# Tuning a minibinder against an I36 peptidase inhibitor

The target is a Nonomuraea protein from peptidase inhibitor family I36, and the sequence used here may be just one domain of it. The site lies toward its C-terminal end, where strands and loops present a mix of aromatic, aliphatic and charged side chains. All structures and binding effects described here are predictions; none has been measured.

Target sequence: MKIKSKLVAATAIALSTVATVSAQPAAAAVCPTGYVCLQPSAASARPVLVKEGDSRSFSSGLKVGQVSNQTSVAYCVTSTPYSYALSARQAATRAHTVLSVRPGRVCPA

Starting binder, 93 residues: SFSFDDKNDTVDFKAEELKNLDDKATLTITGYRLDESGIKTVTIPLPKSVRGKDGVLRIPMKMLRKSVPDADVAKVEVRDSSGQSFAVSININ

Predicted starting complex, target first:
């Protein structure tokens, strides 16, 4: 199940609380192909799915542990402390607060 | 406006304010990684080689990769002599 080598299975959080290897089991929930998935940091929260081509904004910001881009296009992630461009099939696995996501390769700061 | 030119592999800055930059303008490149915060910042005088005759600044991706070789993302900022700046982010892998 460690399929996408760059999908570090939200593990940054898990590593700080559980001394286990990836035996991720099964259990890293997979972002479906064709979506950007934002994994909220809140315990047990379901991922937010954004279909390829769509944009989504979070008026108060969404605290996440991962944003995974499983679409075929780059996405701009407006977030704190930094905004960034996330290429197709990449994930950012770290605590951050997302204000919006939208398709784009060059992302205005 | 800001765009990526696939043919030339450049990040393009086009704005009226960029047409008459003097020799005090700077280029700042800040590199980030997607899975950890490793920040490196490099500031240099804006190279004349990136200035097109049409007033468009064309920053080669190779220049970004050389400046922040361990980064996944570069923030690219052009600042003029008055302190006004124009910045974008782009994945450089």
């Amino acid at each position: 199940m460690k399929i996408k080598s760059k999908l570090v299975a939200a593990t940054a959080i898990a590593l700080s609380t559980v001394a286990t290897v990836s035996a991720q089991p099964a259990a890293a929930a997979v972002c479906p192909t064709g979506y950007v998935c934002l994994q909220p940091s809140a315990a047990s929260a379901r991922p937010v799915l954004v279909k390829e081509g769509d944009s989504r904004s979070f008026s108060s910001g969404l605290k996440v542990g991962q944003v995974s881009n499983q679409t075929s296009v780059a996405y701009c992630v407006t977030s704190t402390p930094y905004s960034y461009a996330l290429s197709a099939r990449q994930a950012a696995t770290r605590a951050h607060t997302v204000l919006s996501v939208r398709p784009g390769r060059v992302c205005p700061a | 406006s800001f765009s990526f030119d696939d043919k030339n592999d450049t990040v393009d800055f086009k704005a009226e304010e960029l047409k008459n930059l003097d020799d005090k303008a700077t280029l700042t490149i800040t590199g980030y990684r997607l899975d950890e915060s490793g920040i490196k910042t490099v500031t240099i005088p804006l190279p004349k080689s990136v200035r097109g005759k049409d007033g468009v600044l064309r920053i080669p991706m190779k220049m970004l990769r050389k400046s922040v070789p361990d980064a996944d993302v570069a923030k690219v900022e052009v600042r003029d002599s008055s302190g006004q700046s124009f910045a974008v982010s782009i994945n450089i892998n």

In the starting model, the binder's seventh strand pairs with the target's tail, backbone to backbone, at Cys107 and Ala109. The binder's N-terminal segment meets target Arg105, while its third strand and the following loop lie against target Tyr82, Tyr84, Leu86 and their neighbors.

Every substitution is in the binder. Each variant is built on and compared with the current lead, which at first is the starting design.

## Phe4Ser/Ser37Trp

What happens when one position loses a ring and another gains one? Phe4, in the first strand, rests against target Arg105, and loop residue Ser37 only grazes target Tyr82.

The calculation disfavors the pair. Trp37 reaches target Pro81, Tyr82, Arg94 and His96, but Ser4 hardly meets Arg105 or Val106. Lost packing at position 4 may outweigh the new contacts, though the two effects cannot be separated.

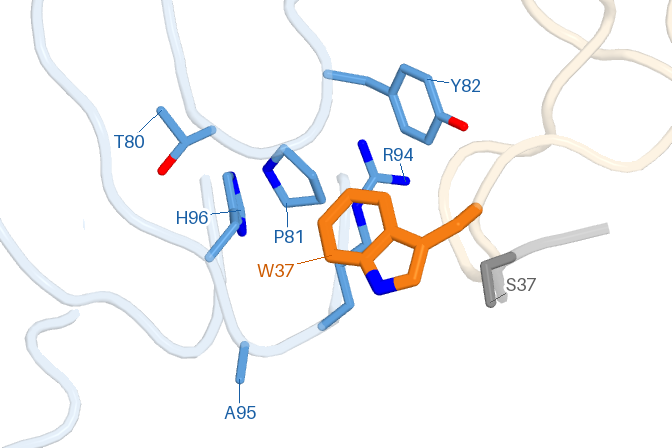
Ser37Trp near target Pro81, Tyr82, Arg94 and His96, with the old side chain in gray, the new one in orange and target residues in blue. Each close-up shows one of several predicted models, with close polar atoms joined by dashes; a bond that most other predictions lack is treated as absent in the text.

## Leu34Lys

Can lysine stand in for a loop leucine? Leu34 nestles among target Tyr84, Leu86, Gln90 and Ala92, and hydrogen bonds to Arg94 through the backbone.

This variant is strongly disfavored, and no reliable binding arrangement emerges. The patch is largely nonpolar, so covering it with a charged side chain is probably costly.

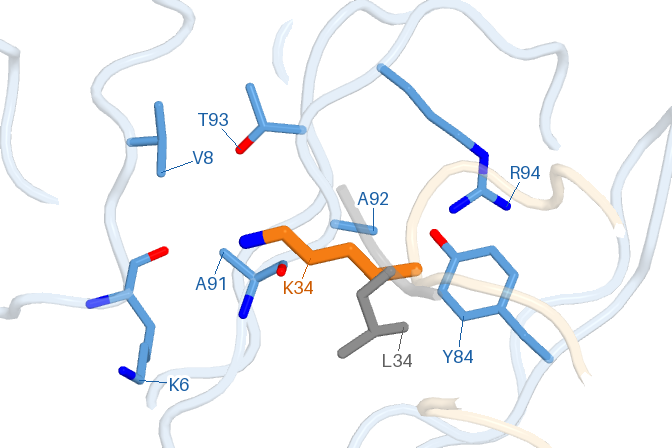
Leu34Lys laid onto the earlier pose, near target Tyr84, Ala92 and Arg94.

## Leu34Phe

What about phenylalanine in the same spot? It keeps the hydrophobic character that leucine brings to target Tyr84, Leu86 and Ala92, in a larger, flatter shape.

The calculation strongly disfavors it, again leaving the binder's placement uncertain. Hydrophobicity alone seems insufficient: a rigid ring may not fit where a branched leucine does.

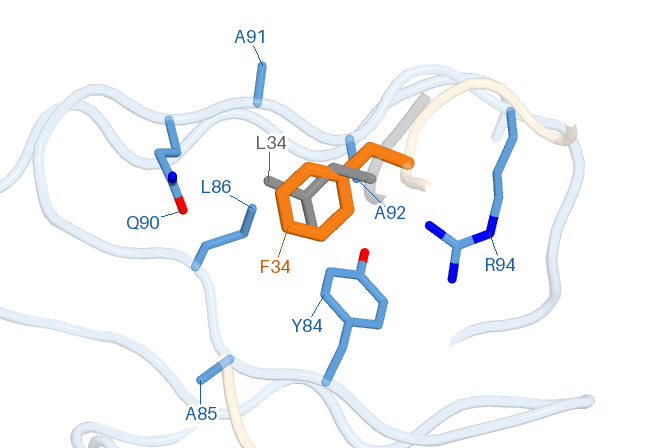
Leu34Phe beside target Tyr84, Leu86, Gln90 and Ala92.

## Asp6Phe/Ile90Arg

How does the binder respond when two partners of target Arg105 change? Loop residue Asp6 forms a salt bridge with it, and Ile90, in the seventh strand, leans against it.

The variant is disfavored, and the binder docks differently. Phe6 now lies on target Tyr82 and Tyr84, while Arg90 just brushes Tyr82. Removing an acid and adding a positive charge plausibly makes the original position beside Arg105 less attractive.

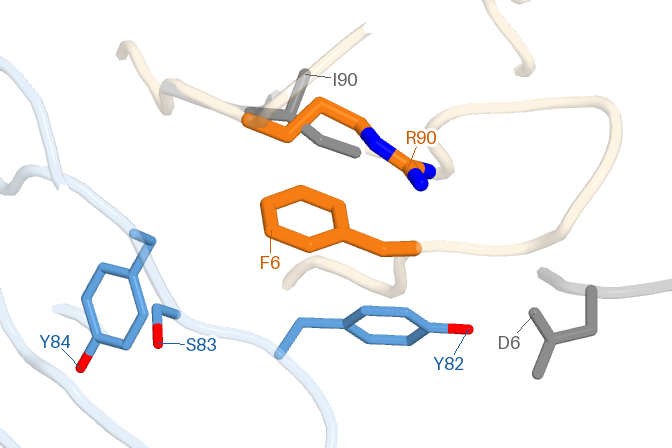
Asp6Phe/Ile90Arg near target Tyr82, Ser83 and Tyr84, with the old binder laid onto the new pose.

## Leu34Val/Ile39Asp

Does the loop accept a smaller hydrophobe together with an acid? Leu34 covers the patch around target Leu86 and Ala92, while Ile39 makes only glancing contact with target Tyr82.

This pair is heavily disfavored, with no dependable model of the complex. Valine may be too short to fill leucine's place, but Asp39 could also contribute.

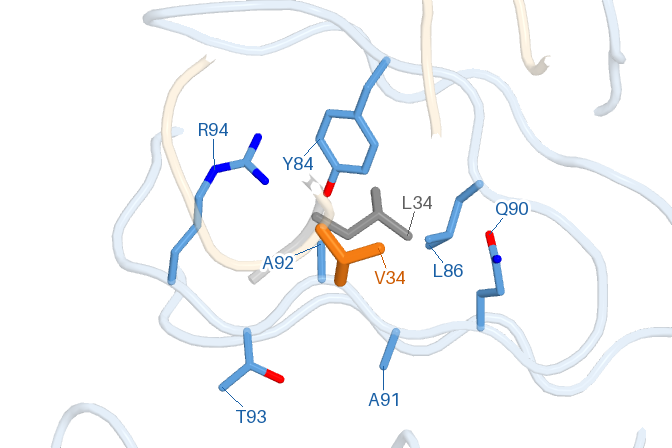
Leu34Val laid onto the earlier pose, near target Tyr84, Leu86 and Ala92.

## Leu34Gln/Ser89Val

What if Leu34, on that same patch, turns polar while the seventh strand gains a valine? There, Ser89 pairs with target Cys107 through the backbone.

The calculation strongly disfavors the combination and cannot place the binder with confidence. Valine usually suits strands, so suspicion falls on glutamine's amide meeting a nonpolar surface, although neither substitution is tested alone.

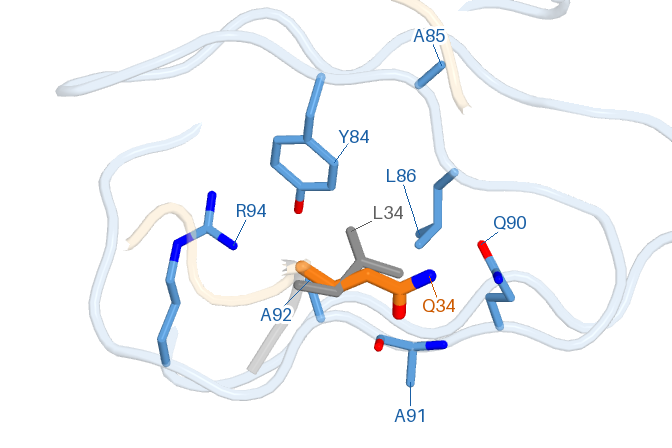
Leu34Gln laid onto the earlier pose, near target Tyr84, Leu86, Gln90 and Ala92.

## Phe2Leu/Phe4Met

Does the first strand need its aromatic rings? Phe2 skims target Val106, and Phe4 lies against target Arg105.

The calculation is essentially indifferent, so the current lead stays. Leu2 remains marginal, Met4 contacts both Arg105 and Val106, and binder Ile90 picks up Val106. A long nonpolar side chain appears able to do the ring's job at position 4.

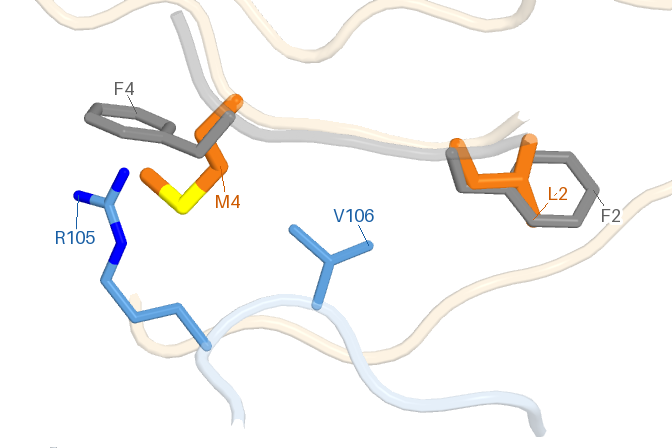
Phe2Leu/Phe4Met beside target Arg105 and Val106.

## Lys75Pro

What does proline do in the sixth strand? The residue it replaces, Lys75, touches Ala109 at the target's very end.

It is strongly disfavored, and no convincing complex forms in the model. Proline lacks a backbone NH and restricts the chain's geometry, so it probably disturbs the binder's sheet as well as removing lysine's contact.

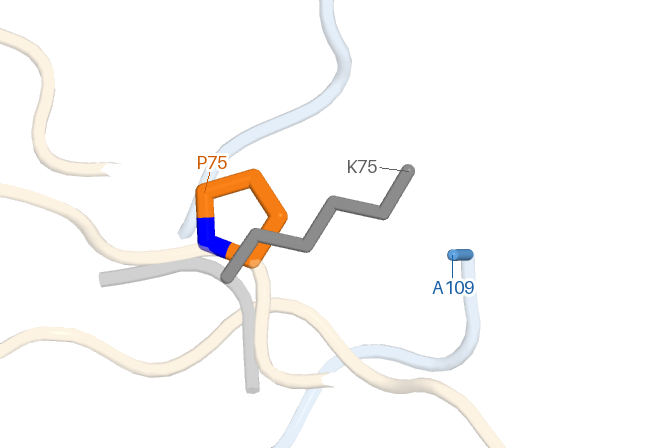
Lys75Pro laid onto the earlier pose, near target Ala109.

## Phe2Leu/Ile39Leu

How do leucines fare at two peripheral positions? Phe2 is in light contact with target Val106, as Ile39 is with target Tyr82.

The pair is disfavored by the calculation. Leu2 settles against Val106, but Leu39 has no lasting contact with the target. Since Phe2Leu was part of a neutral variant earlier, Ile39Leu is the likelier cause, though such small contact changes explain little.

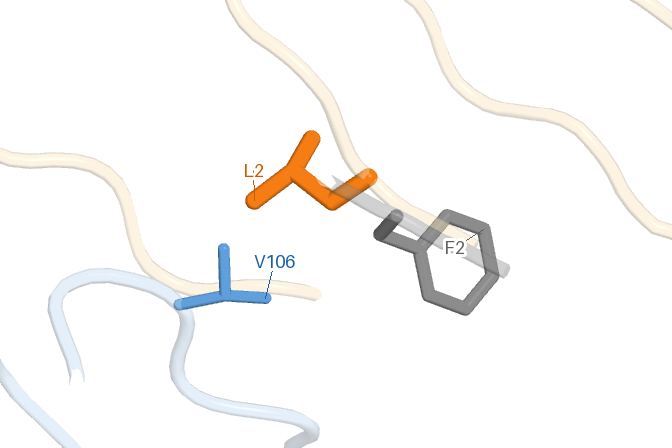
Phe2Leu next to target Val106.

## Phe4Asp/Val88Leu

Can an acid replace Phe4 against target Arg105 while a leucine enters the seventh strand? The residue there, Val88, sits on target Val106.

The calculation comes out strongly against this variant and finds no trustworthy pose. Both substitutions alter nonpolar contacts with the target's tail, and either or both could be responsible.

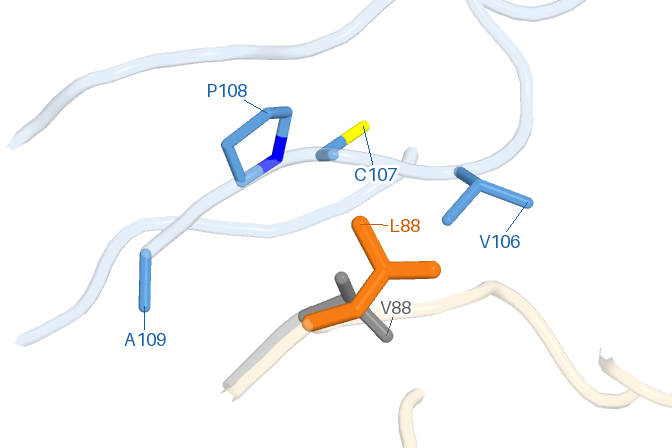
Val88Leu laid onto the earlier pose, beside target Val106 through Ala109.

## Asp6Glu/Val88Tyr

What comes of a longer acid and an aromatic ring along the target's tail? Asp6 holds the salt bridge to target Arg105, and Val88 contacts target Val106.

This variant is favored and becomes the current lead, carrying both substitutions forward. Glu6 keeps the salt bridge, Tyr88 stays on Val106, and binder Phe2 now presses against Val106 too. Fuller burial of that valine is a plausible reason, but the credit belongs to the pair.

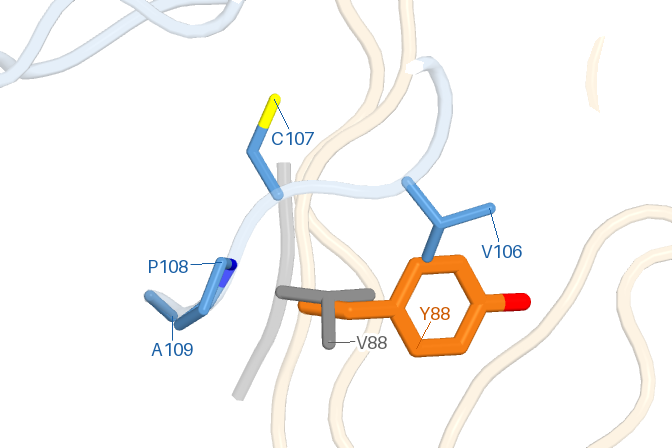
Val88Tyr alongside target Val106, Cys107, Pro108 and Ala109.

## Leu34Phe/Asp35Glu

Does phenylalanine behave differently in the new lead, with a longer acid next door? Here Leu34 contacts target Leu86, Gln90 and Ala92 and keeps its backbone bond to Arg94, which Asp35 only grazes.

The variant is strongly disfavored. Phe34 contacts target Tyr84, Leu86 and Ala92 and retains the backbone bond, while Glu35 skims Thr93 and Arg94. Elsewhere, binder Tyr32 loses a hydrogen bond to the target's Ser83 backbone, and binder Glu36 loses a salt bridge to Arg94. The ring may be pushing the loop out of position.

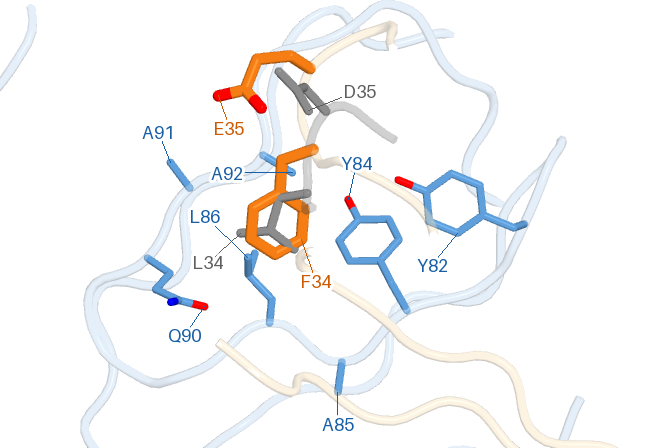
Leu34Phe/Asp35Glu near target Tyr84, Leu86, Gln90 and Ala92.

## Leu34Asp/Glu36Trp

What if the loop's acidic and hydrophobic positions trade roles? Leu34 lies on target Leu86, Gln90 and Ala92, while Glu36 rests against target Tyr82 and Arg94 and pairs with the arginine's charge.

The calculation disfavors this by a wide margin, and the docking becomes uncertain. A carboxylate on the nonpolar patch is the likely problem, given the other results at position 34, so little can be concluded about Trp36.

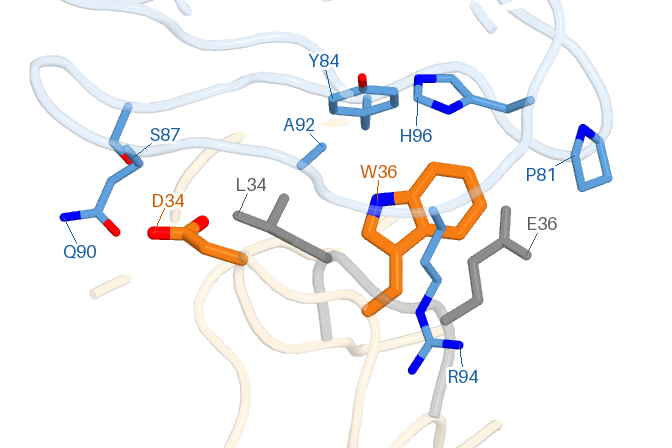
Leu34Asp/Glu36Trp near target Pro81, Tyr84, Ala92, Arg94 and His96.

## Phe4Asp

On its own, how does aspartate compare with Phe4, whose ring lies against the positively charged target Arg105?

It is disfavored. Asp4 does form a salt bridge with Arg105 and touches Val106, and binder Glu6, Arg33 and Lys75 gain contacts. However, Phe2 leaves Val106, and the Tyr32 bond to target Ser83 and the Glu36 bridge to target Arg94 disappear. Taken with the serine and methionine variants, this suggests that nonpolar bulk matters more here than an extra charge pair.

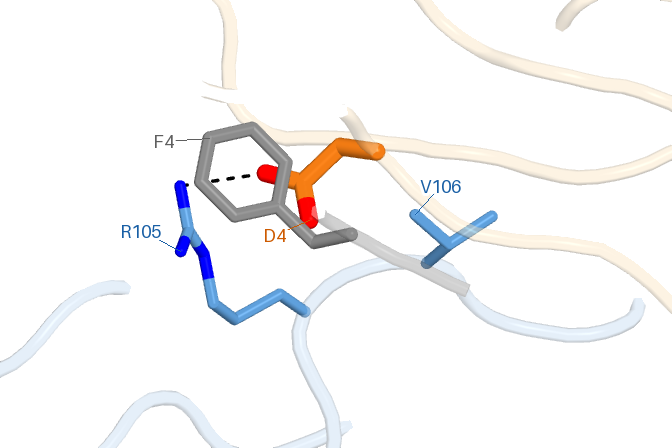
Phe4Asp beside target Arg105 and Val106.

## Glu6Asn

Is a neutral amide enough at position 6, where glutamate forms a salt bridge with target Arg105?

The calculation disfavors it. Asn6 scarcely reaches the arginine. Binder Arg33 gains a backbone hydrogen bond with target Tyr82, but Tyr32 loses its bond to target Ser83 and Glu36 lets go of target Arg94. The similarly sized aspartate made the bridge at position 6, so the missing charge is the probable cause.

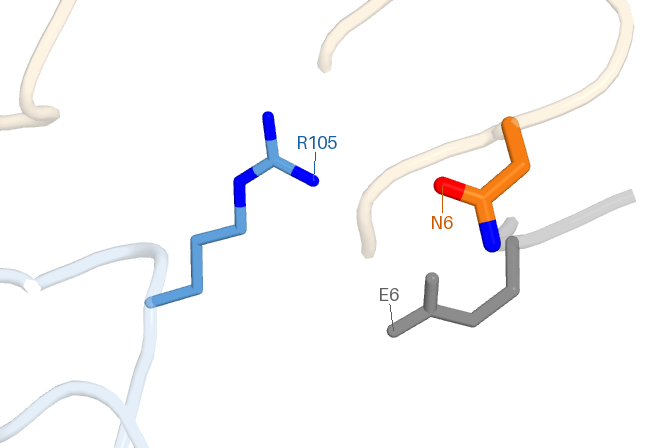
Glu6Asn next to target Arg105.

## Glu36Phe/Ala87Ser

What happens when a loop acid becomes aromatic and a strand alanine gains a hydroxyl? Glu36 contacts target Tyr82 and forms a salt bridge with Arg94, while Ala87 only brushes target Ala109 in the current lead.

The calculation strongly favors this variant, which takes over as the current lead. Phe36 lies among target Pro81, Tyr82, Tyr84, Arg94 and His96, and binder Ser87 pairs with the Ala109 backbone. Binder Ile39 closes onto Tyr82, although Leu34 loses its backbone bond to Arg94. This ring-rich surface probably suits phenylalanine better than an acid, but neither substitution is isolated.

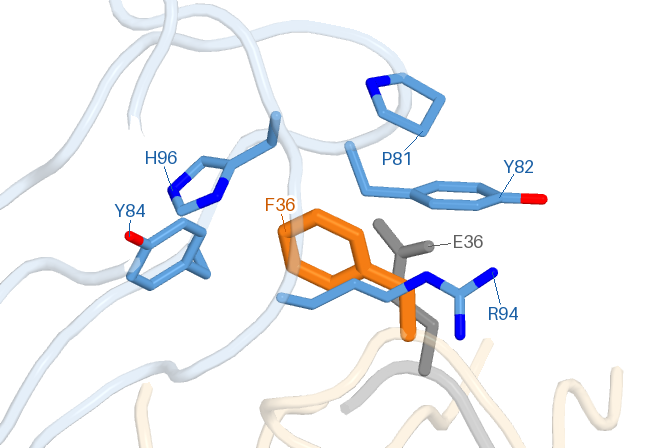
Glu36Phe among target Pro81, Tyr82, Tyr84, Arg94 and His96.

## Ser89Tyr

Is there room for a large side chain at position 89? So far, Ser89 contributes only backbone pairing with target Cys107.

Tyrosine is favored and joins the current lead. It preserves the pairing, lies against target Ser83, Tyr84, Ala85, Cys107 and Ala109, and hydrogen bonds to the Val77 backbone. The ring appears to fill space that serine left empty, with its hydroxyl finding a polar partner.

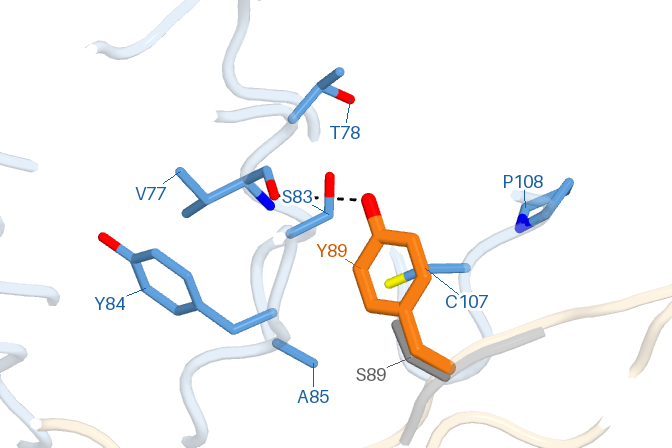
Ser89Tyr near target Val77, Ser83, Tyr84, Ala85 and Cys107.

## Tyr88Val/Tyr89Ser

What if both strand tyrosines return to their starting residues? Tyr88 covers target Val106, and Tyr89 spans the surface from target Ala85 to Cys107 while bonding to Val77.

The reversal is disfavored by the calculation. Val88 contacts Val106 and Cys107, but Ser89 keeps only the backbone pairing, and binder Phe2 comes away from target Val106 and Pro108. This fits the gain from Tyr89 alone, while leaving Tyr88's share unresolved.

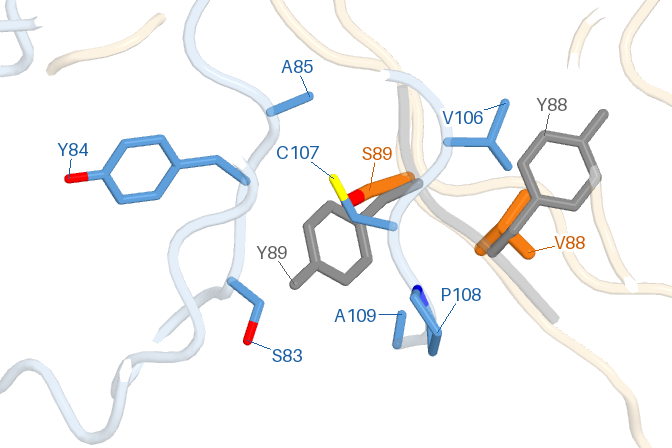
Tyr88Val/Tyr89Ser near target Tyr84, Ala85, Val106 and Cys107.

## Tyr32Ile/Ser87Tyr

How does the binder fare with one tyrosine removed and another added? Tyr32, in the third strand, lies against target Tyr82 and hydrogen bonds to the Ser83 backbone. Binder Ser87 pairs with target Ala109.

The variant is strongly disfavored, so the current lead stands. Ile32 still meets Tyr82 but loses the hydrogen bond. Tyr87 keeps the pairing and leans on Ala109, while binder Tyr89 loses its side-chain contacts with Cys107 and Ala109. The missing hydroxyl, competition between the rings, or both may be responsible.

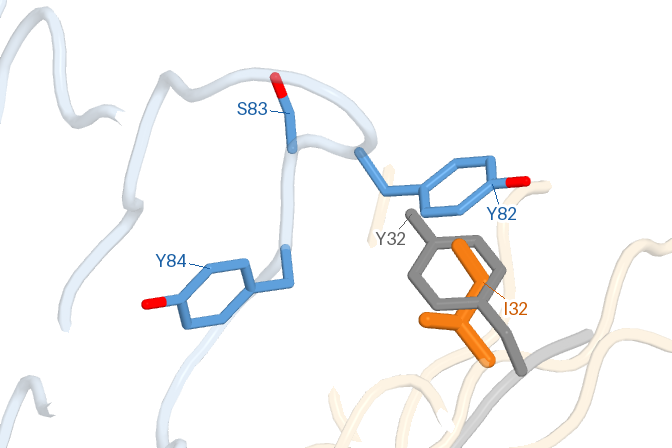
Tyr32Ile beside target Tyr82, Ser83 and Tyr84.

## The resulting design

The best design carries Asp6Glu/Glu36Phe/Ala87Ser/Val88Tyr/Ser89Tyr. The calculation strongly favors it over the start and models its interface with confidence.

Final binder sequence: SFSFDEKNDTVDFKAEELKNLDDKATLTITGYRLDFSGIKTVTIPLPKSVRGKDGVLRIPMKMLRKSVPDADVAKVEVRDSSGQSFSYYININ

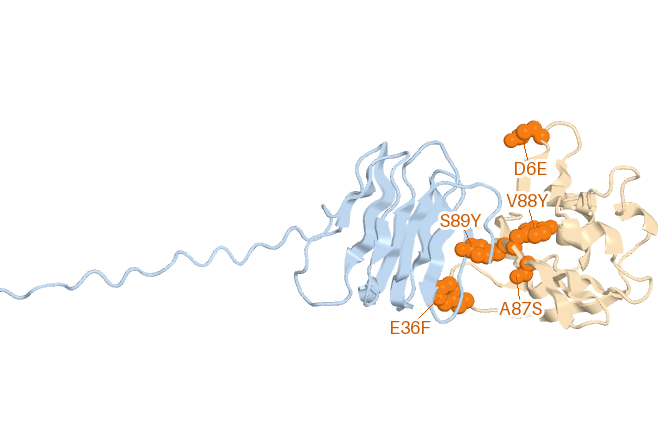
The whole final complex, with the target in pale blue, the binder in pale orange and side chains that differ from the start as orange spheres.

## What this target wants

The predictions favor leucine at binder position 34, against target Leu86, Gln90 and Ala92. Every variant replacing it is strongly disfavored, with lysine and phenylalanine each tested alone. Nearby, the favored design places Phe36 in the cluster around target Tyr82, Arg94 and His96, and keeps Tyr32 and Ile39 against Tyr82.

Along the target's tail, the predictions favor backbone pairing from binder positions 87 and 89. Tyrosine at 89 is the one gain traced to a single substitution. Serine at 87 and tyrosine at 88, the latter over target Val106, each come from a favored pair. Target Arg105 is best matched by an acid at binder position 6 and a large nonpolar side chain at 4, with Ile90 alongside.

The models argue against proline at position 75, a small polar residue at 4, and losing the charge at 6. They also advise caution about removing Tyr32 or adding bulk at 87. A new contact or salt bridge is no guarantee of better predicted binding, particularly when contacts elsewhere are lost.